The starting design is a 71-residue minibinder whose two helices lie against a largely helical surface of the target, a Streptomyces protein containing a TetR/AcrR family transcriptional regulator C-terminal domain.

Target: MLSVARALRRRLRDHPHLVALVHERGLTDRMFLPAQRVLAREAHAAGLRGERAAEFVRAVQFQVVGHVLVERNRERAPAQHPAQEELRDAVSAGDDPALARALARPVDTERLFTTAVGALVRALLAPREEHPGADGRPGSR

Starting design: MILSEEELERLFDKFLVKSLSKYIPKLLKDLIEEIKDAKDEEERKERIKYFKEFLEEVYQLIEKHEKEKRR

The two are predicted to dock like this:
């Protein structure tokens, strides 16, 4: 599961102008249909079906493409990143200076992607239950 | 069989080349029209730069696919 997302990210990262242009022209779904097929097979192997499988495919695809586009834009425009002082004032409100320092440093984008997509995949594969105690039958409270 | 990440990357390269062959004529036409429609020389230079970078990415993808086909 995570291997598919990482492989897709690597291939798209090698072609950032292609990815950006495809996105700008609204062609993302058409260009990436083959990737959707691979993701669907992974969803089915994990036991997801129907709407749950569709949600998995869309969520992972959006996450991969979004990471690739944002990572590329950060690489192309490093001077546009806020300085530590600006981050301290805007983000931490003085309560967390370590956060401002960390946000000012370069991003380990591969590690961040792995962490974020791993958490996303775990959430998408988890059982989805709608407030079972709220209806009162099983929990009667 | 479960595919390794390297096998998945080769599969995605194959898919990307196939998808590119379908959409490249439209994407190239659009980029060329944008260069023609540039309002001044500075904008034209930026659009030409983008076009060159896009072409390099297409070239690298096709070249890698042709190497993988020989294996």
């Amino acid at each position: 599961m995570l291997s598919v997302a990482r492989a897709l990210r690597r291939r798209l990262r090698d072609h950032p102008h292609l990815v950006a242009l495809v996105h700008e022209r609204g062609l993302t779904d058409r260009m990436f249909l083959p990737a959707q097929r691979v993701l669907a097979r992974e969803a089915h192997a994990a036991g997801l079906r129907g709407e749950r499988a569709a949600e998995f495919v869309r969520a992972v695809q959006f996450q991969v493409v979004g990471h690739v586009l944002v990572e590329r834009n950060r690489e192309r425009a490093p001077a546009q990143h806020p300085a530590q002082e600006e981050l301290r004032d805007a983000v931490s409100a003085g309560d967390d200076p370590a956060l401002a320092r960390a946000l000012a440093r370069p991003v380990d984008t591969e590690r961040l992607f792995t962490t974020a997509v791993g958490a996303l995949v775990r959430a998408l594969l988890a059982p989805r239950e709608e407030h079972p105690g709220a209806d009162g039958r099983p929990g009667s409270r | 069989m479960i595919l390794s990440e390297e096998e998945l990357e080769r599969l995605f390269d194959k898919f990307l080349v196939k998808s590119l062959s379908k959409y490249i004529p439209k994407l190239l036409k659009d980029l060329i029209e944008e260069i023609k429609d540039a309002k001044d020389e500075e904008e034209r230079k930026e659009r030409i730069k983008y076009f060159k970078e896009f072409l390099e990415e297409v070239y690298q993808l096709i070249e890698k696919h042709e190497k993988e086909k020989r294996r």

All structures and outcomes here are computed predictions, and binding has not been measured.

The binder's first helix sets F12 among target V4, A7, L8, A35 and V38, while its acidic side chains pair with target R6, R10, R11 and R25. The second helix covers the target's stretch from H15 to L21. Below, residues belong to the binder unless marked as the target's.

## Candidate 1

L8→E puts a charge on a side chain resting against target S3, V4 and A7. E57→K reverses the charge of one that hydrogen-bonds to the backbone of target H17 and L18. The result is a predicted loss, and the starting design stays. No reliable pose emerges, but lysine cannot accept hydrogen bonds as glutamate does, which may contribute.

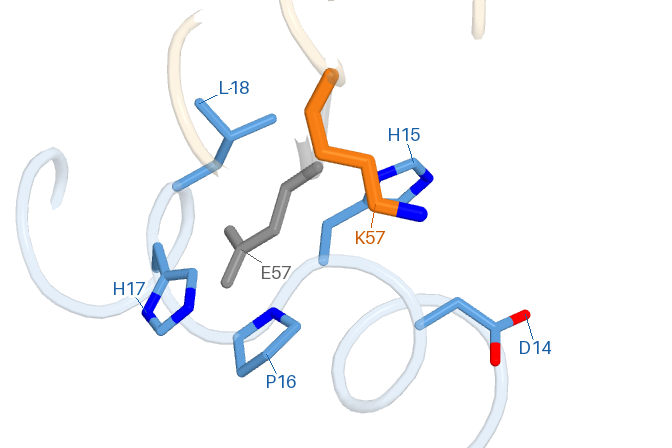
E57→K beside target D14, H15, P16, H17 and L18, with the old side chain gray, the new one orange and target residues blue. In every panel, a dashed line is a polar contact in that particular model; the text goes by what most predictions agree on, which may be fewer bonds.

## Candidate 2

D13→W replaces a salt-bridge partner of target R11, and E53→N shortens a hydrogen-bond partner of target H17. The candidate scores about level with the start and is not kept. W13 lies against target R11 and H15, and N53 preserves the hydrogen bond, suggesting that neither charge is essential.

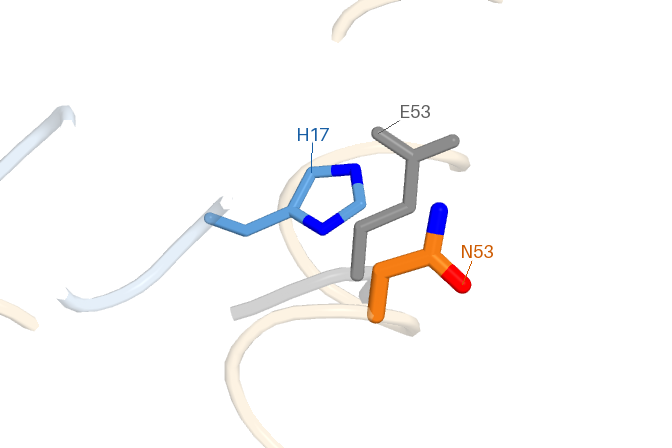
E53→N beside target H17.

## Candidate 3

K69→A trims a lysine that has no lasting contact with the target. The calculation is roughly indifferent, and K69 stays. That fits a position outside the interface, although this candidate's placement is uncertain.

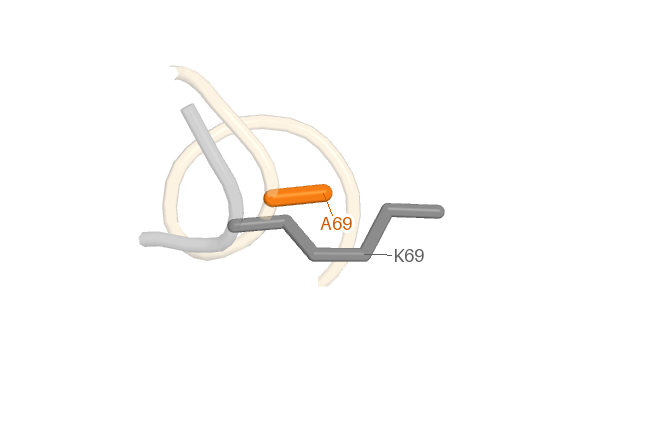
K69→A, with no target residue near enough to draw.

## Candidate 4

M1→S changes a terminal residue with no steady partner, and Y50→K replaces a ring that touches target H17 and L21 and hydrogen-bonds to their backbone. The modelled interface improves, making this the best design so far. S1 hydrogen-bonds to target E42, and K50 forms a salt bridge with target E24. Either pairing with these acidic groups could account for the gain.

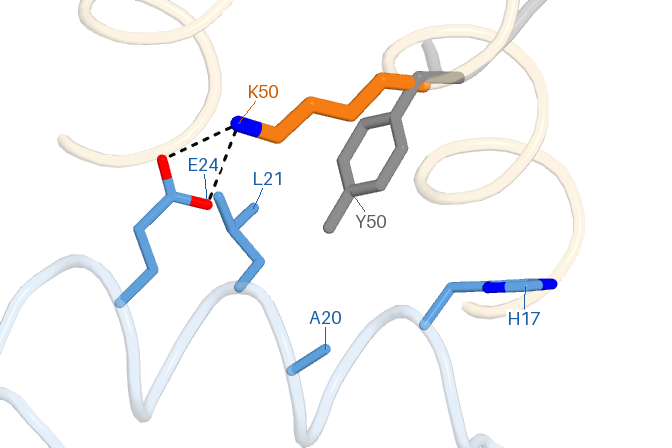
Y50→K with target H17, A20, L21 and E24.

## Candidate 5

F12→M alters the ring in the target's hydrophobic patch, and Y23→Q the ring against target L27, R30 and M31. E46→D changes a residue without steady contacts, while K50→G removes the partner of target E24. The predicted loss is large, and all four are dropped. The binder cannot be placed with confidence. Lost aromatic packing and a helix-weakening glycine are both plausible causes.

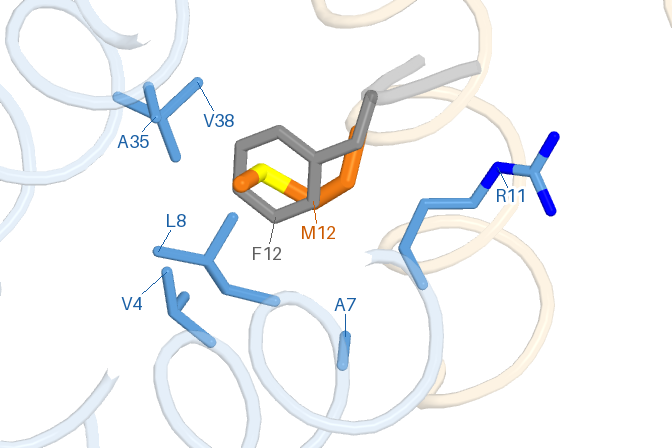
F12→M among target V4, A7, L8, R11, A35 and V38.

## Candidate 6

F15→A reduces a ring resting on target P34 to a methyl group. This single replacement is favored by the calculation and carried forward. A15 touches both P34 and A35 of the target, and L11 now reaches target V38. The smaller side chain probably lets the helix settle closer.

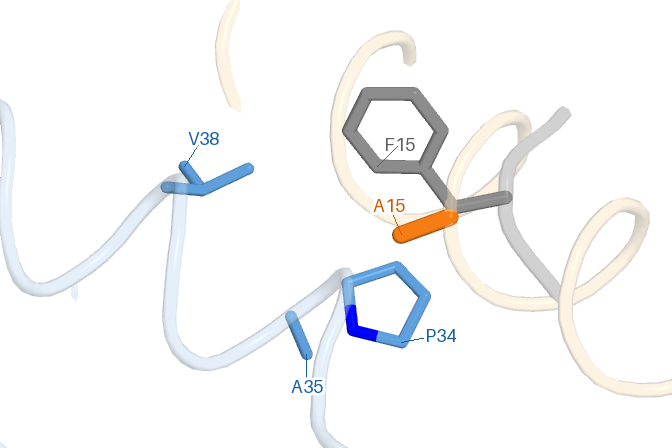
F15→A facing target P34, A35 and V38.

## Candidate 7

E9→Y and K50→L remove salt bridges to target R10 and E24. L3→N changes a residue that grazes target R41 and E42, and E46→K one that grazes target R76. The candidate scores below the best design so far and is set aside. N3 and Y9 hydrogen-bond to target E42 and D14, respectively, but L50 finds no steady partner. The new bonds may not repay the lost charge pairs.

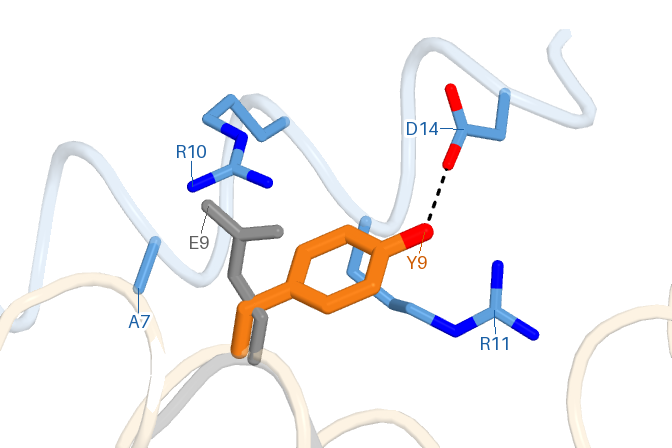
E9→Y with target A7, R10, R11 and D14.

## Candidate 8

E5→L and D13→W remove acids paired with target R6 and R11. L31→I and F54→N alter residues touching target L21, with F54 also covering target L18. The set is strongly disfavored by the calculation and discarded. With no dependable pose, the cause is uncertain, though asparagine seems a poor cover for two leucines.

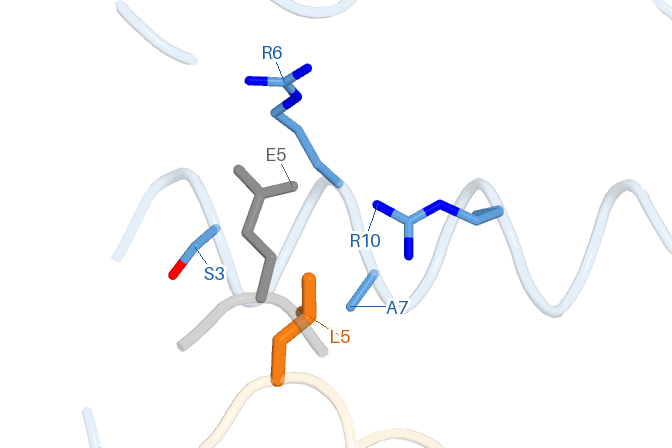
E5→L near target S3, R6, A7 and R10.

## Candidate 9

Y23→L replaces the ring on target L27, R30 and M31, and E53→N changes a residue touching target H17 and R76. K26→E and K64→R alter lysines close to the like charges of target R25 and R11. A predicted gain follows, and all four are kept. L23 still meets target R30 and M31, and N53 target H17. E26 forms a salt bridge with target R30, while R64 hydrogen-bonds to target H15. Turning repulsion into attraction at position 26 is a likely contributor, though its effect is not isolated.

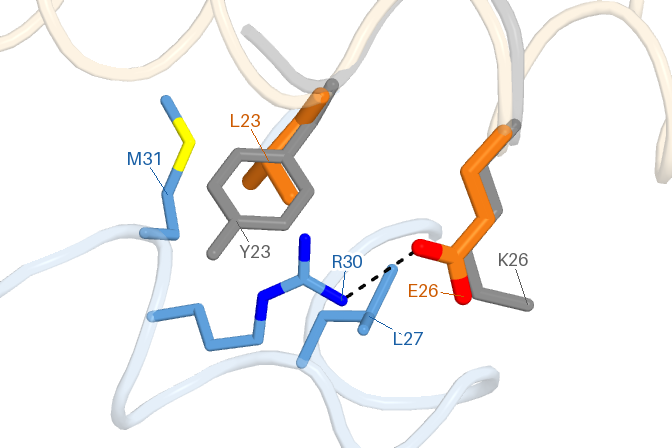
Y23→L and K26→E with target L27, R30 and M31.

## Candidate 10

L8→F enlarges a contact with target S3, V4 and E42, while F12→L shrinks the residue in the hydrophobic patch. D13→Y removes a salt bridge to target R11, and L16→E replaces a contact with target L12 and M31. The modelled interface is about as good as before, and none is adopted. L12 loses target V4 and L39, but F8 adds target V38 and E16 pairs with target R11, so the replacements may offset one another.

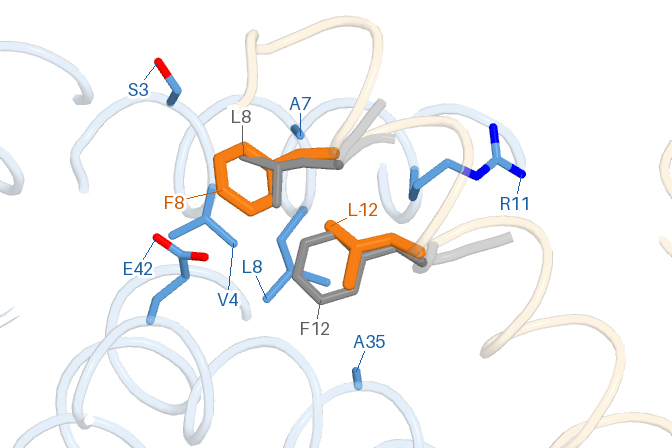
F12→L and L8→F among target S3, V4, A7, L8, R11, A35 and E42.

## Candidate 11

L20→F adds bulk against target L18 and M31. E57→K replaces the acid bonded to the backbone of target H17 and L18. The pair is expected to hurt badly and is not retained. F20 additionally reaches target H15 and V22, whereas K57 stays in contact but loses the backbone hydrogen bonds. As in candidate 1, this suggests that the site needs an acceptor, although crowding by F20 may also matter.

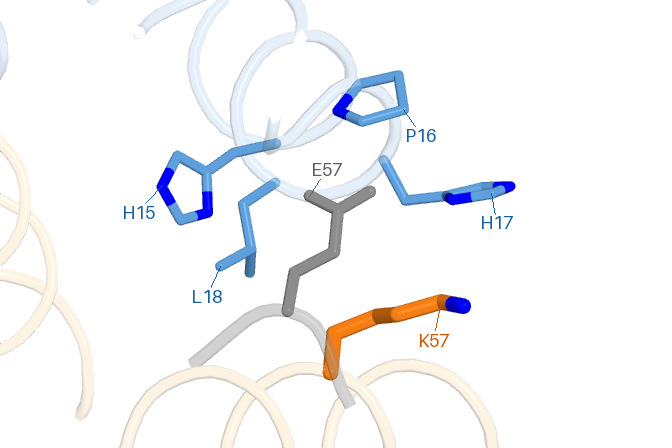
E57→K against target H15, P16, H17 and L18.

## Candidate 12

L20→M places a more flexible chain where leucine meets target L18 and M31, and I24→A shrinks a residue with no steady target contact. This candidate scores above the best design so far and succeeds it. M20 touches only target L18, while E57 gains packing with target L18 and R64 with target H15. The contacts do not clearly explain the gain; the helices may have shifted slightly.

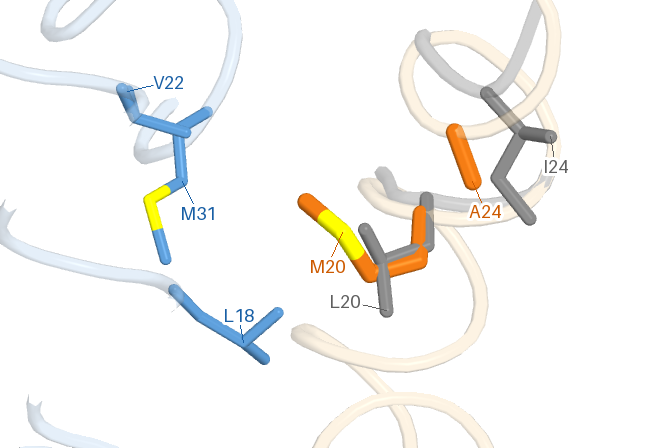
L20→M and I24→A near target L18, V22 and M31.

## Candidate 13

K18→E changes a contact with target P34, and S19→Q lengthens the serine bonded to the backbone of target M31. M20→L and F54→L alter neighbors of target L18, the latter also touching target L21. The modelled interface deteriorates sharply, so none is kept. E18 pairs with target R37, Q19 bonds to the backbone of target R30 instead, and L20 moves to target M31. L54 keeps both partners. Extra bulk at 19 or thinner packing at 54 could be responsible.

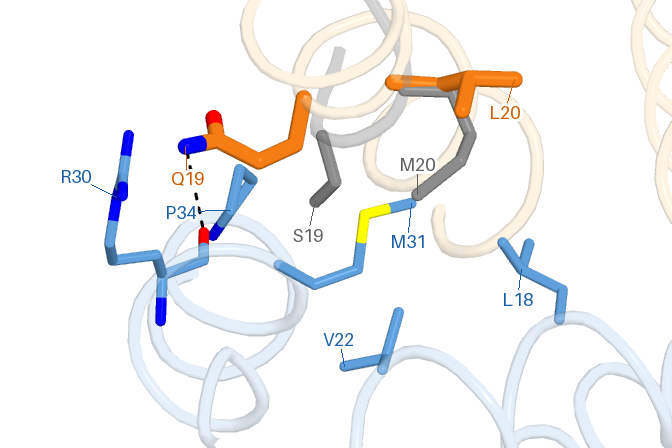
S19→Q and M20→L with target L18, V22, R30, M31 and P34.

## Candidate 14

E9→F and K50→V remove salt bridges to target R11 and E24. K18→Q alters a neighbor of target P34, and L23→R one of target R30 and M31. A large predicted loss rules the set out. F9 and Q18 keep their packing partners, but R23 sits by the like charge of target R30 and V50 only brushes target L21. Poorer charge matching is the likely cause.

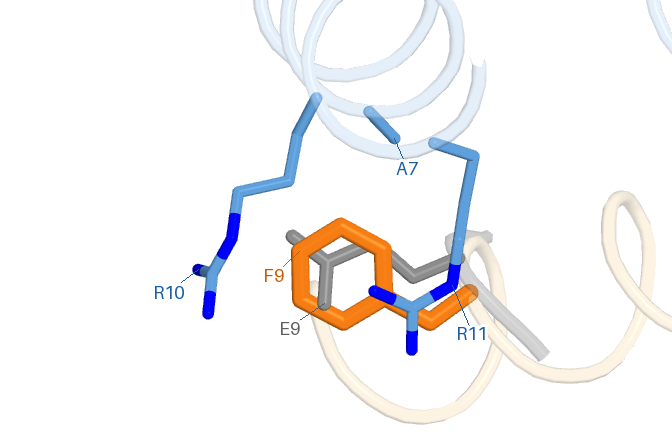
E9→F beside target A7, R10 and R11.

## Candidate 15

A15→L enlarges the residue facing target P34 and A35, and L23→Y restores the ring beside target R30 and M31. The calculation disfavors the pair, and neither is kept. Y23 has the same partners as the leucine, but L15 loses target A35. Together with candidate 6, this points to a preference for a small residue at 15.

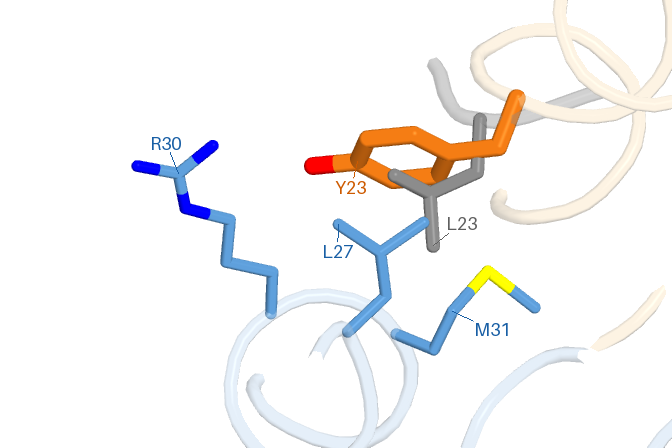
L23→Y with target L27, R30 and M31.

## Candidate 16

L8→N makes the contact with target S3, V4 and E42 polar, and D30→Q neutralizes a salt-bridge partner of target R25. Little change is predicted, and the best design so far stands. N8 hydrogen-bonds to target S3 and Q30 to target R25, which may make up for what is removed.

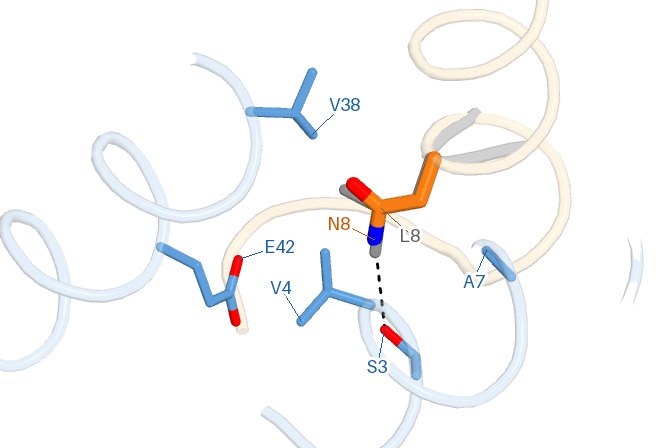
L8→N among target S3, V4, A7, V38 and E42.

## Candidate 17

E9→V removes an acid paired with target R11, and S19→F replaces the hydroxyl bonded to the backbone of target M31. Together they are expected to hurt, and both are dropped. V9 still lies against target A7, R10 and R11, and F19 spreads over target V22, R30 and M31. Nonpolar contact apparently fails to replace the two polar interactions.

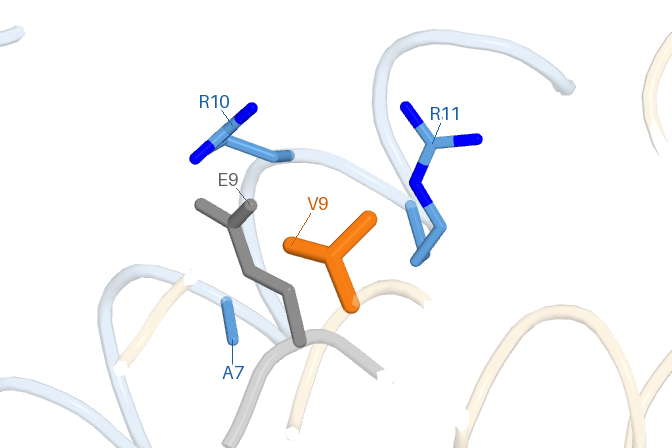
E9→V beside target A7, R10 and R11.

## Candidate 18

L8→K puts a charge by target S3, V4 and E42, and F54→L shrinks the side chain covering target L18 and L21. The candidate scores far below the best design so far and is rejected. K8 makes the same contacts as the tolerated N8, whereas L54 scarcely reaches either leucine. Loss of the ring is therefore the likelier cause.

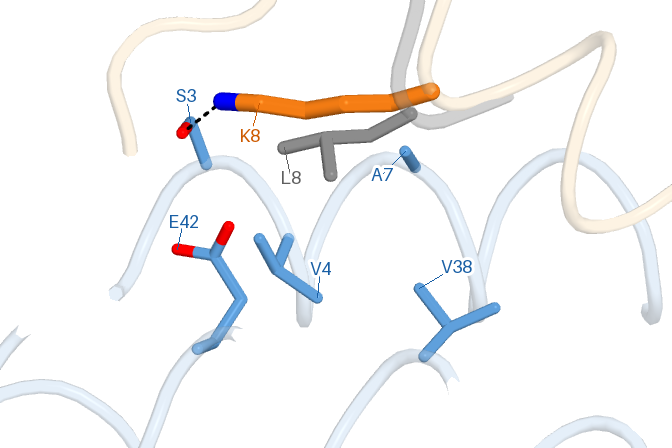
L8→K among target S3, V4, A7, V38 and E42.

## The resulting design

The overall best is candidate 12, which carries M1→S, F15→A, L20→M, Y23→L, I24→A, K26→E, Y50→K, E53→N and K64→R. It scores far above the start, and its interface is predicted with confidence.

Final design: SILSEEELERLFDKALVKSMSKLAPELLKDLIEEIKDAKDEEERKERIKKFKNFLEEVYQLIERHEKEKRR

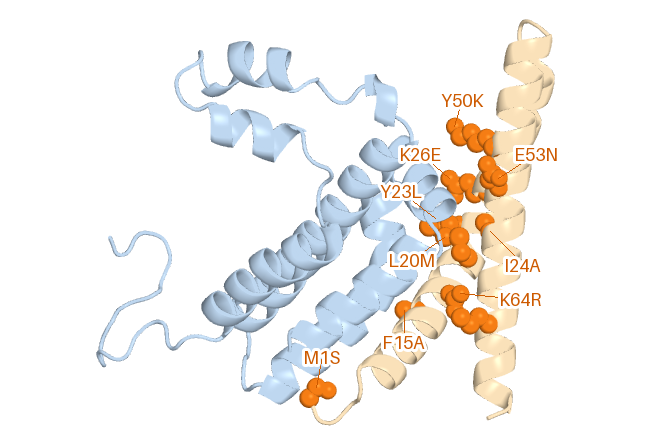
The final complex, with the target pale blue, the binder pale orange and side chains that differ from the start as orange spheres.

## What the target wants

The predictions favor nonpolar contacts sized to their sites. F12 fills the patch around target V4, L8 and V38, and F54 covers target L18 and L21. Every candidate that replaces F54 suffers a large predicted loss. Opposite target M31, P34 and A35, small residues fare best: alanine at 15, the only gain traced to a single replacement, and a backbone-bonding serine at 19.

Around these contacts, the predictions favor complementary polar groups. Acids at 5, 9, 13, 26, 30 and 34 meet the target's arginines, K50 pairs with target E24, and E57 accepts hydrogen bonds from the backbone of target H17 and L18. Positions 8, 13, 30 and 53 appear more tolerant when a substitute contact is available.

The changes to avoid are lysine at 57, a smaller side chain at 54, bulk at 15 or 19, loss of charge at 9 or 50, and a positive residue at 23 beside target R30. Most of these preferences are inferred from replacements made in groups, so those that recur across candidates deserve the most weight.